# Nanobody mutations at the surface of a LytTR family regulator

The target is a LytTR family transcriptional regulator, possibly a single domain of it, from an unclassified Sphingobacterium. The binding site spans strands and loops, with exposed methionines among polar and charged residues.

Target sequence: MILSQANDCHLALVDIPNGNQPLKLLPSDFIFAKSMDNYCMIYFRKDGMVKKQMVRITLSRLSELLNTRSIHRCHRSFLVNFEKILVKEGNAQGFLLRFADTEDCAVISRSALESVRPYLSD

Starting nanobody (VHH): QVQLVESGGGLVQPGGSLRLSCAASGFTLRYRGLYWVRQAPGKGPEWLSHMSASGGTIKYTDSVKGRFTISRDNAKNTLYLQMNSLKPDDTAVYYCVAPANFFTGTYYWGQGTQVTVSS

Modelled complex:
Amino acid sequence: MILSQANDCHLALVDIPNGNQPLKLLPSDFIFAKSMDNYCMIYFRKDGMVKKQMVRITLSRLSELLNTRSIHRCHRSFLVNFEKILVKEGNAQGFLLRFADTEDCAVISRSALESVRPYLSD
Amino acid sequence: QVQLVESGGGLVQPGGSLRLSCAASGFTLRYRGLYWVRQAPGKGPEWLSHMSASGGTIKYTDSVKGRFTISRDNAKNTLYLQMNSLKPDDTAVYYCVAPANFFTGTYYWGQGTQVTVSS
């Protein structure tokens, strides 16, 4: 029987490991994450506000856990929910990405542009 | 050889204050976005404060706003965290964290300094 995960995949809370206090969030609340060595700083919406939390996880593992079509690696140090991009600004290094309700930014590298272009929709 | 060394931790009573220092050697803190991060026993890491590379933007996590103040002395190549109104929940190892490069996920971490808040 293959029913439970298929029935709830887009509404299911994801448990992101964080010691004995996992970060629980819907993939639709995920905004972006940046790498900090063996940790990620994860930006997400909670109670209408943008919060951030450090978690001992790789961006690759985080992407696997979120398992969502709009969420992609677009730089060696960033994982981004492309549905949350408010503004993108081109520069010599690629695109600087801005999001609602936070001043912290992400980047699409030039080398990643071809792989993520379909998700930019424009 | 690149090094960050935290100091100023210790045992303090609830309501007390401590000032942590983080001295950098082998590289400059100037022009780097800098963090204070703590980790309590059995818990994941918690970022506390971030100062932008220019020093023009300073942010704090909600649990420390109004009690903690980050500052930097570029001439001494040292980062500081003033901690006031300390609570038992502030008990942790405190780390300063600096990016090795703006665009990579590589960071320098200090060894940590223990802060224990207990009556």
């Amino acid at each position: 029987m293959i029913l439970s995960q298929a029935n709830d995949c887009h509404l299911a809370l994801v448990d992101i490991p964080n010691g004995n206090q996992p970060l629980k969030l819907l993939p639709s609340d995920f905004i972006f994450a940046k790498s900090m060595d063996n940790y990620c700083m994860i930006y997400f919406r909670k109670d209408g506000m943008v919060k951030k939390q450090m978690v001992r996880i790789t961006l690759s593992r985080l992407s696997e856990l979120l398992n969502t079509r709009s969420i992609h690696r677009c730089h060696r140090s960033f994982l981004v929910n492309f549905e949350k991009i408010l503004v993108k600004e081109g520069n010599a290094q690629g695109f600087l990405l801005r999001f609602a309700d936070t001043e912290d930014c992400a980047v699409i590298s030039r080398s990643a542009l071809e792989s993520v272009r379909p998700y930019l929709s424009d | 050889q690149v090094q960050l060394v935290e100091s100023g931790g210790g045992l303090v009573q609830p309501g007390g204050s401590l000032r942590l220092s983080c001295a950098a050697s082998g590289f400059t803190l100037r022009y780097r976005g800098l963090y204070w991060v703590r980790q309590a026993p059995g818990k994941g890491p918690e970022w506390l404060s971030h100062m932008s590379a220019s020093g023009g933007t300073i942010k704090y996590t909600d649990s420390v706003k109004g009690r903690f103040t980050i500052s930097r002395d570029n001439a001494k190549n040292t980062l500081y965290l003033q901690m006031n109104s300390l609570k038992p929940d502030d008990t942790a190892v405190y780390y300063c964290v600096a990016p090795a490069n703006f665009f990579t996920g590589t960071y320098y971490w200090g060894q940590g300094t223990q802060v224990t808040v207990s009556s």

All structures and effects on binding described here come from computational prediction, not laboratory measurement. Residues are numbered sequentially along each chain, not by an antibody scheme.

At the start, binder framework residues V37, P45, W47 and W109 cover a patch formed by target Y39, M41 and M54, and binder D62 makes a salt bridge with target K51. Binder Y35 (CDR1) and Y107 (CDR3) rest against target M36. Each round mutates the working design, meaning the best design so far.

## Round 1: G105F+Y108F

The predicted affinity conferred by G105F+Y108F trails that of the working design. In CDR3, the backbone of G105 hydrogen-bonds to target D37 and S77, while Y108 has no lasting contact. The variant cannot be placed reliably on the target. A rigid ring at 105 may disturb those bonds, but neither mutation is tested alone.

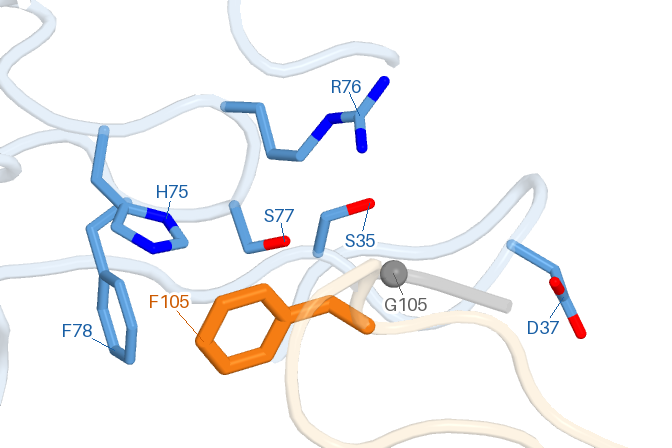
G105F is overlaid on the earlier pose near target D37 and S77, with the old residue gray, the new one orange and target residues blue. These views use one predicted model apiece and draw its polar contacts as dashes; the text counts only contacts that most of the models share.

## Round 2: V97G

Set against the working design, the V97G variant shows inferior modelled binding. V97, at the base of CDR3, only grazes target M36, and with glycine the binding mode becomes uncertain. So slight a contact explains little, although the valine may support the loop.

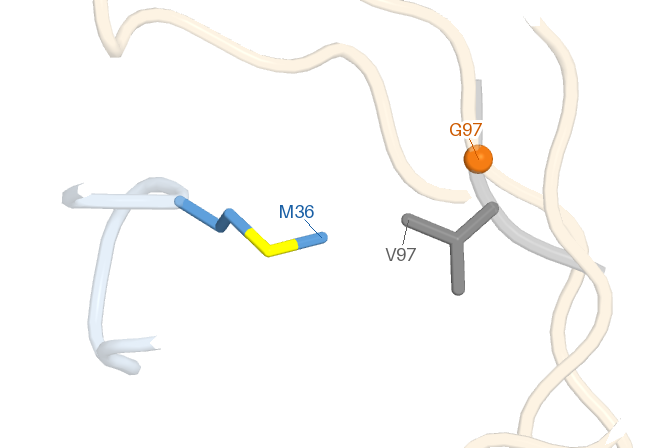
V97G is shown with target M36.

## Round 3: Y35H+T104Y

The binder carrying Y35H+T104Y is predicted to underperform the working design. Y35 hydrogen-bonds to target K34 and lies against M36 and M41, whereas CDR3 residue T104 merely brushes target R76 and S77. No dependable complex emerges. The shorter, more polar histidine may fit the methionines poorly, though added bulk at 104 could also be responsible.

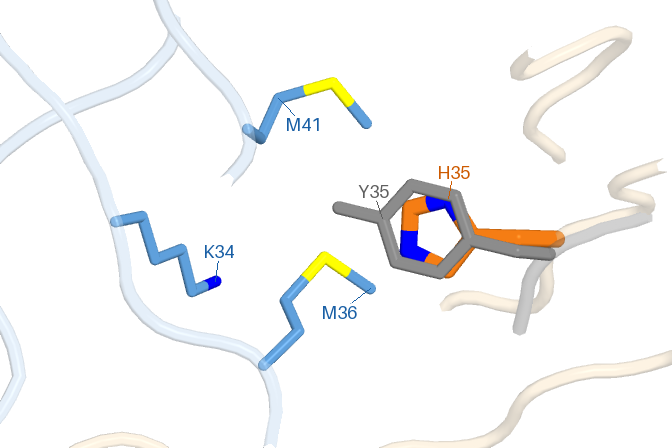
Y35H is shown with target K34, M36 and M41.

## Round 4: F103M

F103M leaves predicted affinity about as it is. In CDR3, F103 lightly touches target H75 and S77. Methionine settles against H75, and the backbone of binder T104 gains a hydrogen bond to target S77. These contacts bring no clear advantage, so the starting nanobody remains the working design.

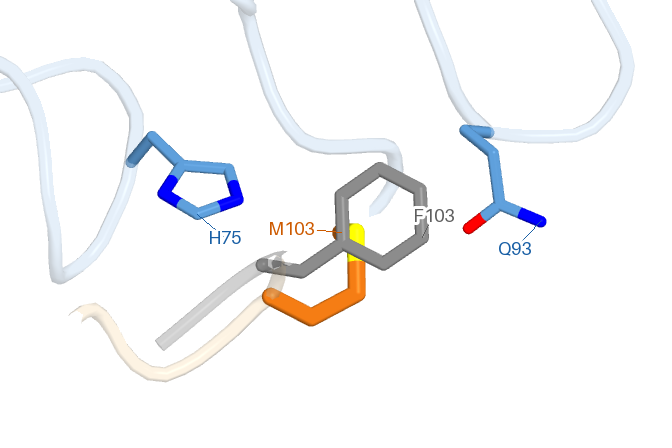
F103M is shown with target H75 and Q93.

## Round 5: P99L

The computed affinity conferred by P99L far exceeds that of the working design. Neither residue at this CDR3 position contacts the target consistently, but binder F102 now packs against target F78 and V107. The effect is probably indirect: removing proline's backbone constraint, or adding leucine's bulk, may help the loop present F102 to this hydrophobic patch. P99L is carried forward.

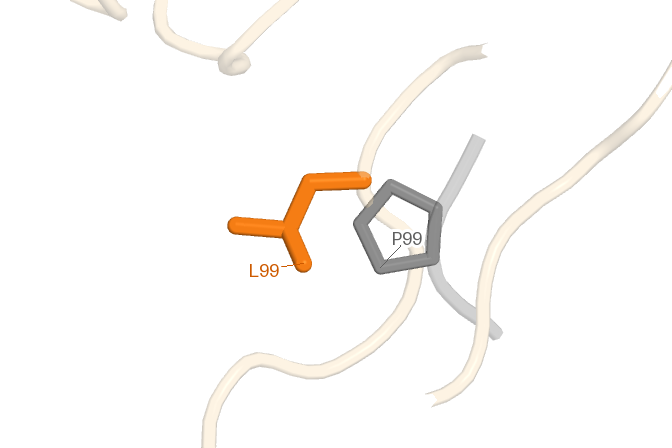
P99L is shown with no target residue close enough to draw.

## Round 6: F103V+Y107F

Compared with the new working design, F103V+Y107F has far inferior predicted binding. F103 now lies against target Q93 and V107, with a backbone hydrogen bond to S77. Binder Y107 covers target M36 and bonds through its backbone to D37. The variant has no reliable placement, which could reflect valine's shorter reach, the missing tyrosine hydroxyl, or both.

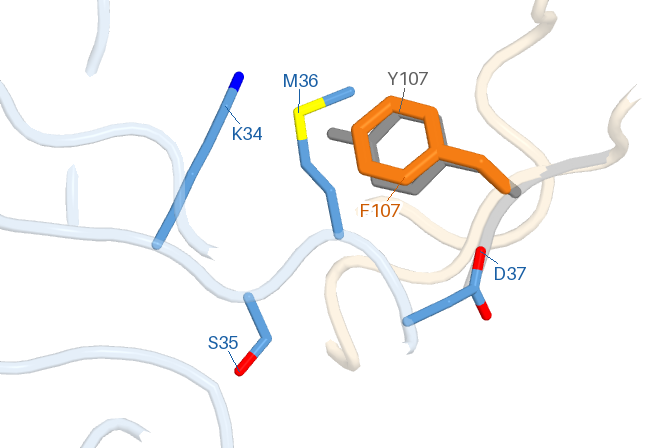
Y107F is overlaid on the earlier pose near target K34, M36 and D37.

## Round 7: Y107M

The binder carrying Y107M falls far short of the working design in modelled binding. The contacts of Y107 with target M36 and D37 give way to an uncertain interface. Hydrophobicity alone appears insufficient here, perhaps because a flexible chain cannot replace tyrosine's flat ring and polar tip.

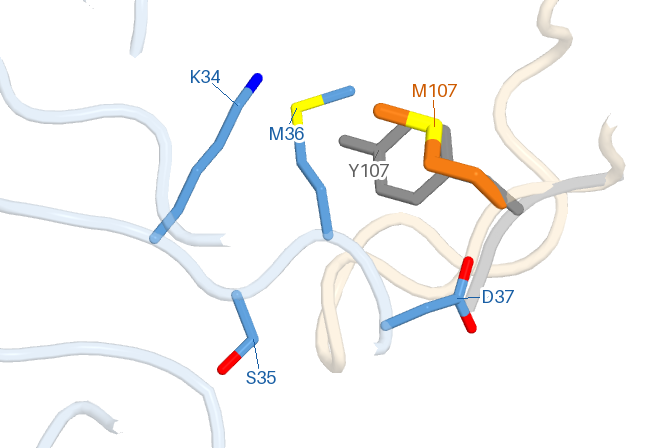
Y107M is overlaid on the earlier pose near target M36 and D37.

## Round 8: G105R+Y107D

G105R+Y107D sharply weakens predicted affinity. Both original CDR3 residues make backbone hydrogen bonds to target D37, and the variant has no well-defined bound position. Aspartate removes the ring from target M36 and may repel D37, while arginine may crowd the loop. Their effects cannot be separated.

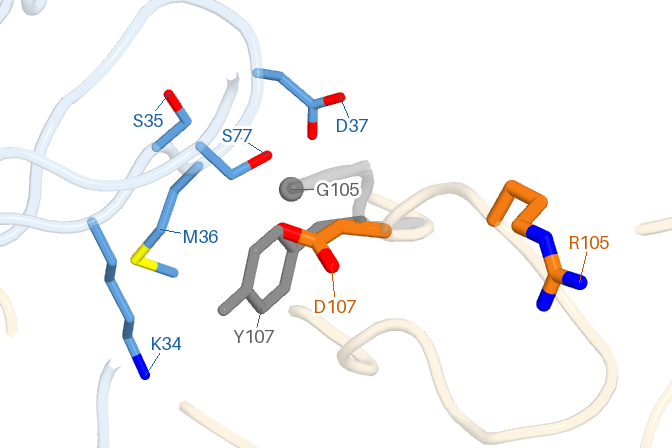
G105R+Y107D is overlaid on the earlier pose near target M36, D37 and S77.

## Round 9: F103L

The affinity expected with F103L lags far behind that of the working design. Phenylalanine lies against target Q93 and V107, whereas the leucine variant cannot be positioned with confidence. Branched leucine may fit this surface poorly. Methionine is tolerated in round 4, but in a loop without P99L, where F103 is less engaged.

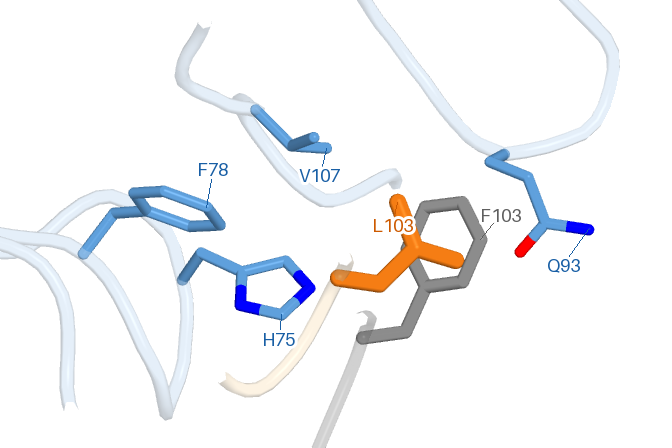
F103L is overlaid on the earlier pose near target Q93 and V107.

## Round 10: Y35K+F102L

Set against the working design, Y35K+F102L shows far inferior computed binding. Y35 normally engages target K34, M36 and M41, and binder F102 meets target F78 and V107. The variant's contacts are uncertain. Lysine may repel target K34 and leucine may cover less hydrophobic surface, so either could contribute.

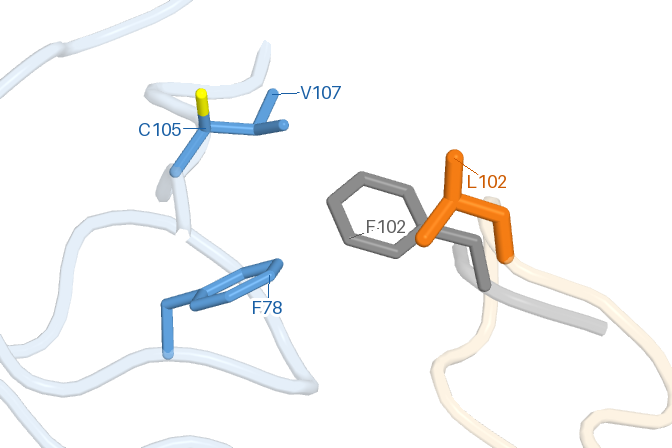
F102L is overlaid on the earlier pose near target F78, C105 and V107.

## Round 11: Y107S

The binder carrying Y107S is predicted to underperform the working design by a wide margin. No trustworthy complex results. Serine could in principle keep the backbone bond to target D37, so the loss points to the tyrosine side chain, which covers target M36.

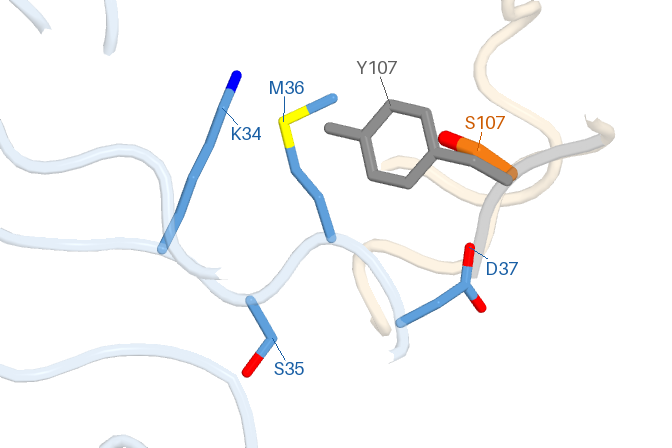
Y107S is overlaid on the earlier pose near target M36 and D37.

## Round 12: Y35F+T106I

Y35F+T106I greatly lowers modelled affinity. Phenylalanine keeps the ring at 35 but lacks the hydroxyl suited to bonding with target K34, while CDR3 residue T106 only skims target D37. The variant's orientation is unresolved. Loss of the K34 bond is a plausible cause, but an effect of isoleucine is not excluded.

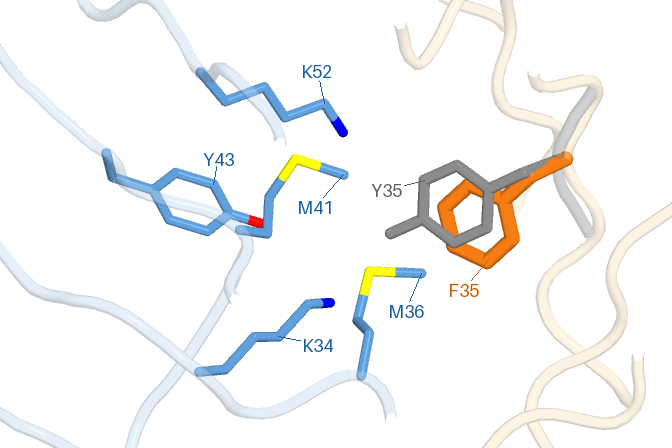
Y35F is overlaid on the earlier pose near target K34, M36 and M41.

## Round 13: F102K

The predicted affinity conferred by F102K is far below that of the working design. The ring that meets target F78 and V107 is removed, and no convincing binding mode remains. Burying a charge against these nonpolar residues is probably costly.

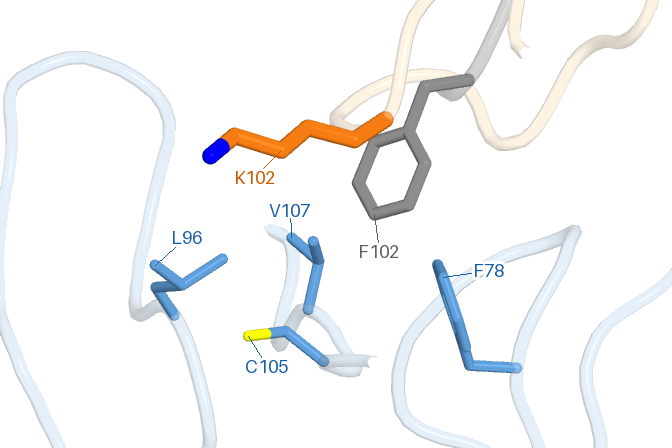
F102K is shown with target F78, L96, C105 and V107.

## Round 14: F103Y

Compared with the working design, F103Y has superior predicted binding. Tyrosine retains the packing against target Q93 and V107 and adds a hydrogen bond to N91, while its backbone bond moves from target S77 to H75. The hydroxyl probably supplies a polar partner without sacrificing the ring's fit. F103Y joins P99L in the working design.

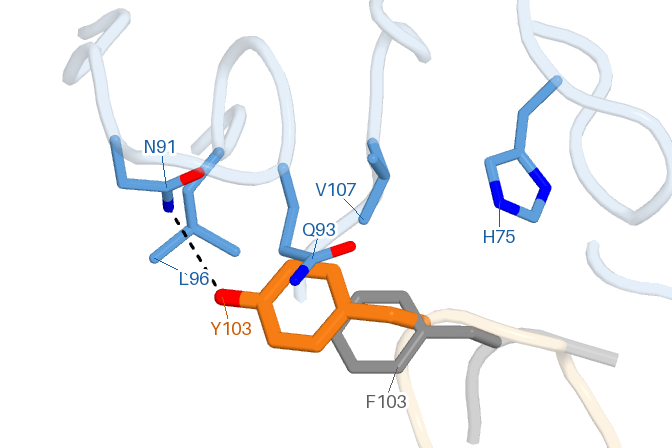
F103Y is shown with target H75, N91, Q93 and V107.

## Round 15: G105N+T106R

The binder carrying G105N+T106R outperforms the working design in computed binding. By this stage G105 only grazes target S35 and S77, and binder T106 brushes target R76. N105 hydrogen-bonds to the backbone of target S35 and packs against S77 and F78, whereas R106 brings a like charge near target R76.

Elsewhere, binder W109 shifts from target M54 to M36, binder F102 leaves target F78, and binder T104 loses its bond to target S77. The new contacts may outweigh these losses and any repulsion, but neither mutation is isolated. Both are carried forward.

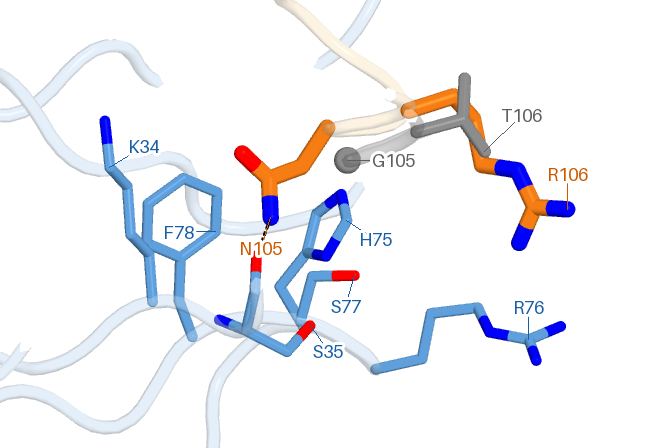
G105N+T106R is shown with target S35, R76, S77 and F78.

## Round 16: Y103Q+N105Q

Y103Q+N105Q strongly reduces predicted affinity. Q103 keeps contact with target H75 and Q93 but loses N91 and V107. Binder Q105 rests against target H75, S77 and F78 without the bond to S35. Binder H50 and F102 lose contacts with target K52 and C105, respectively, although binder T104 and W109 regain target S77 and M54. Glutamine may be too slender at 103, too long at 105, or both. The working design is unchanged.

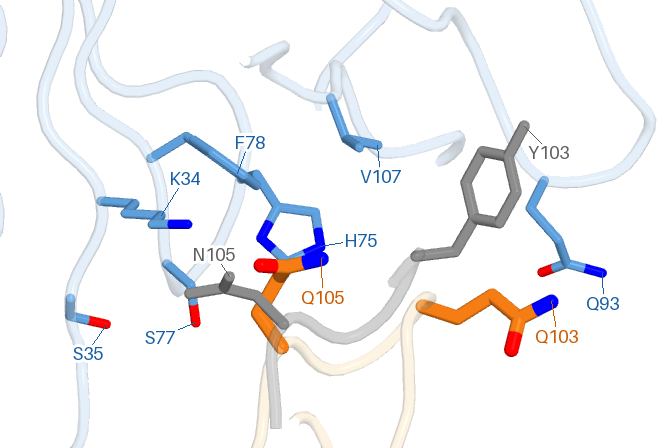
Y103Q+N105Q is shown with target S35, H75, S77, F78, Q93 and V107.

## Final design and target preferences

The best design overall is P99L+F103Y+G105N+T106R, which has a confidently modelled interface and is predicted to bind far better than the starting nanobody.

Final sequence: QVQLVESGGGLVQPGGSLRLSCAASGFTLRYRGLYWVRQAPGKGPEWLSHMSASGGTIKYTDSVKGRFTISRDNAKNTLYLQMNSLKPDDTAVYYCVALANFYTNRYYWGQGTQVTVSS

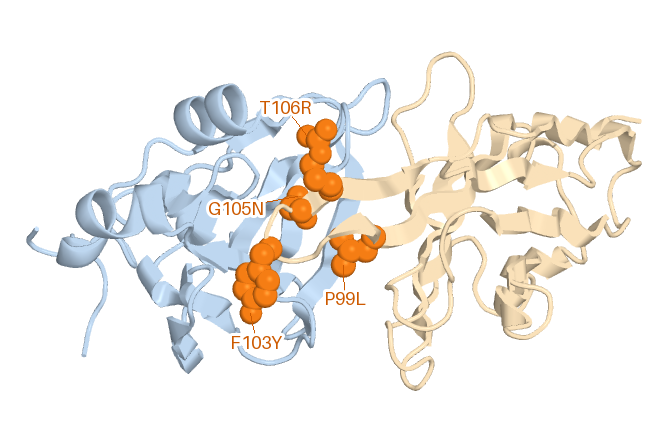
The final complex is shown with the target pale blue, the binder pale orange and the P99L+F103Y+G105N+T106R side chains as orange spheres.

The predictions favor a hydrophobic binder face (V37, P45, W47 and W109) over the target's methionines and Y39, with binder D62 paired to target K51, although no round varies these positions. They also favor tyrosines at binder 35 and 107, which in the final model both cover target M36 and hydrogen-bond to K34.

Elsewhere in CDR3, they favor leucine over proline at 99, phenylalanine at 102 against target L96, C105 and V107, and tyrosine at 103 to reach target N91. Asparagine at 105, bonded to target S35, is favored in combination with binder R106. The changes to avoid are a lysine at 102, leucine at 103, glycine at 97 and replacement of Y107. Paired mutations also argue, less directly, against replacing Y35 or placing side chains larger than asparagine at 105.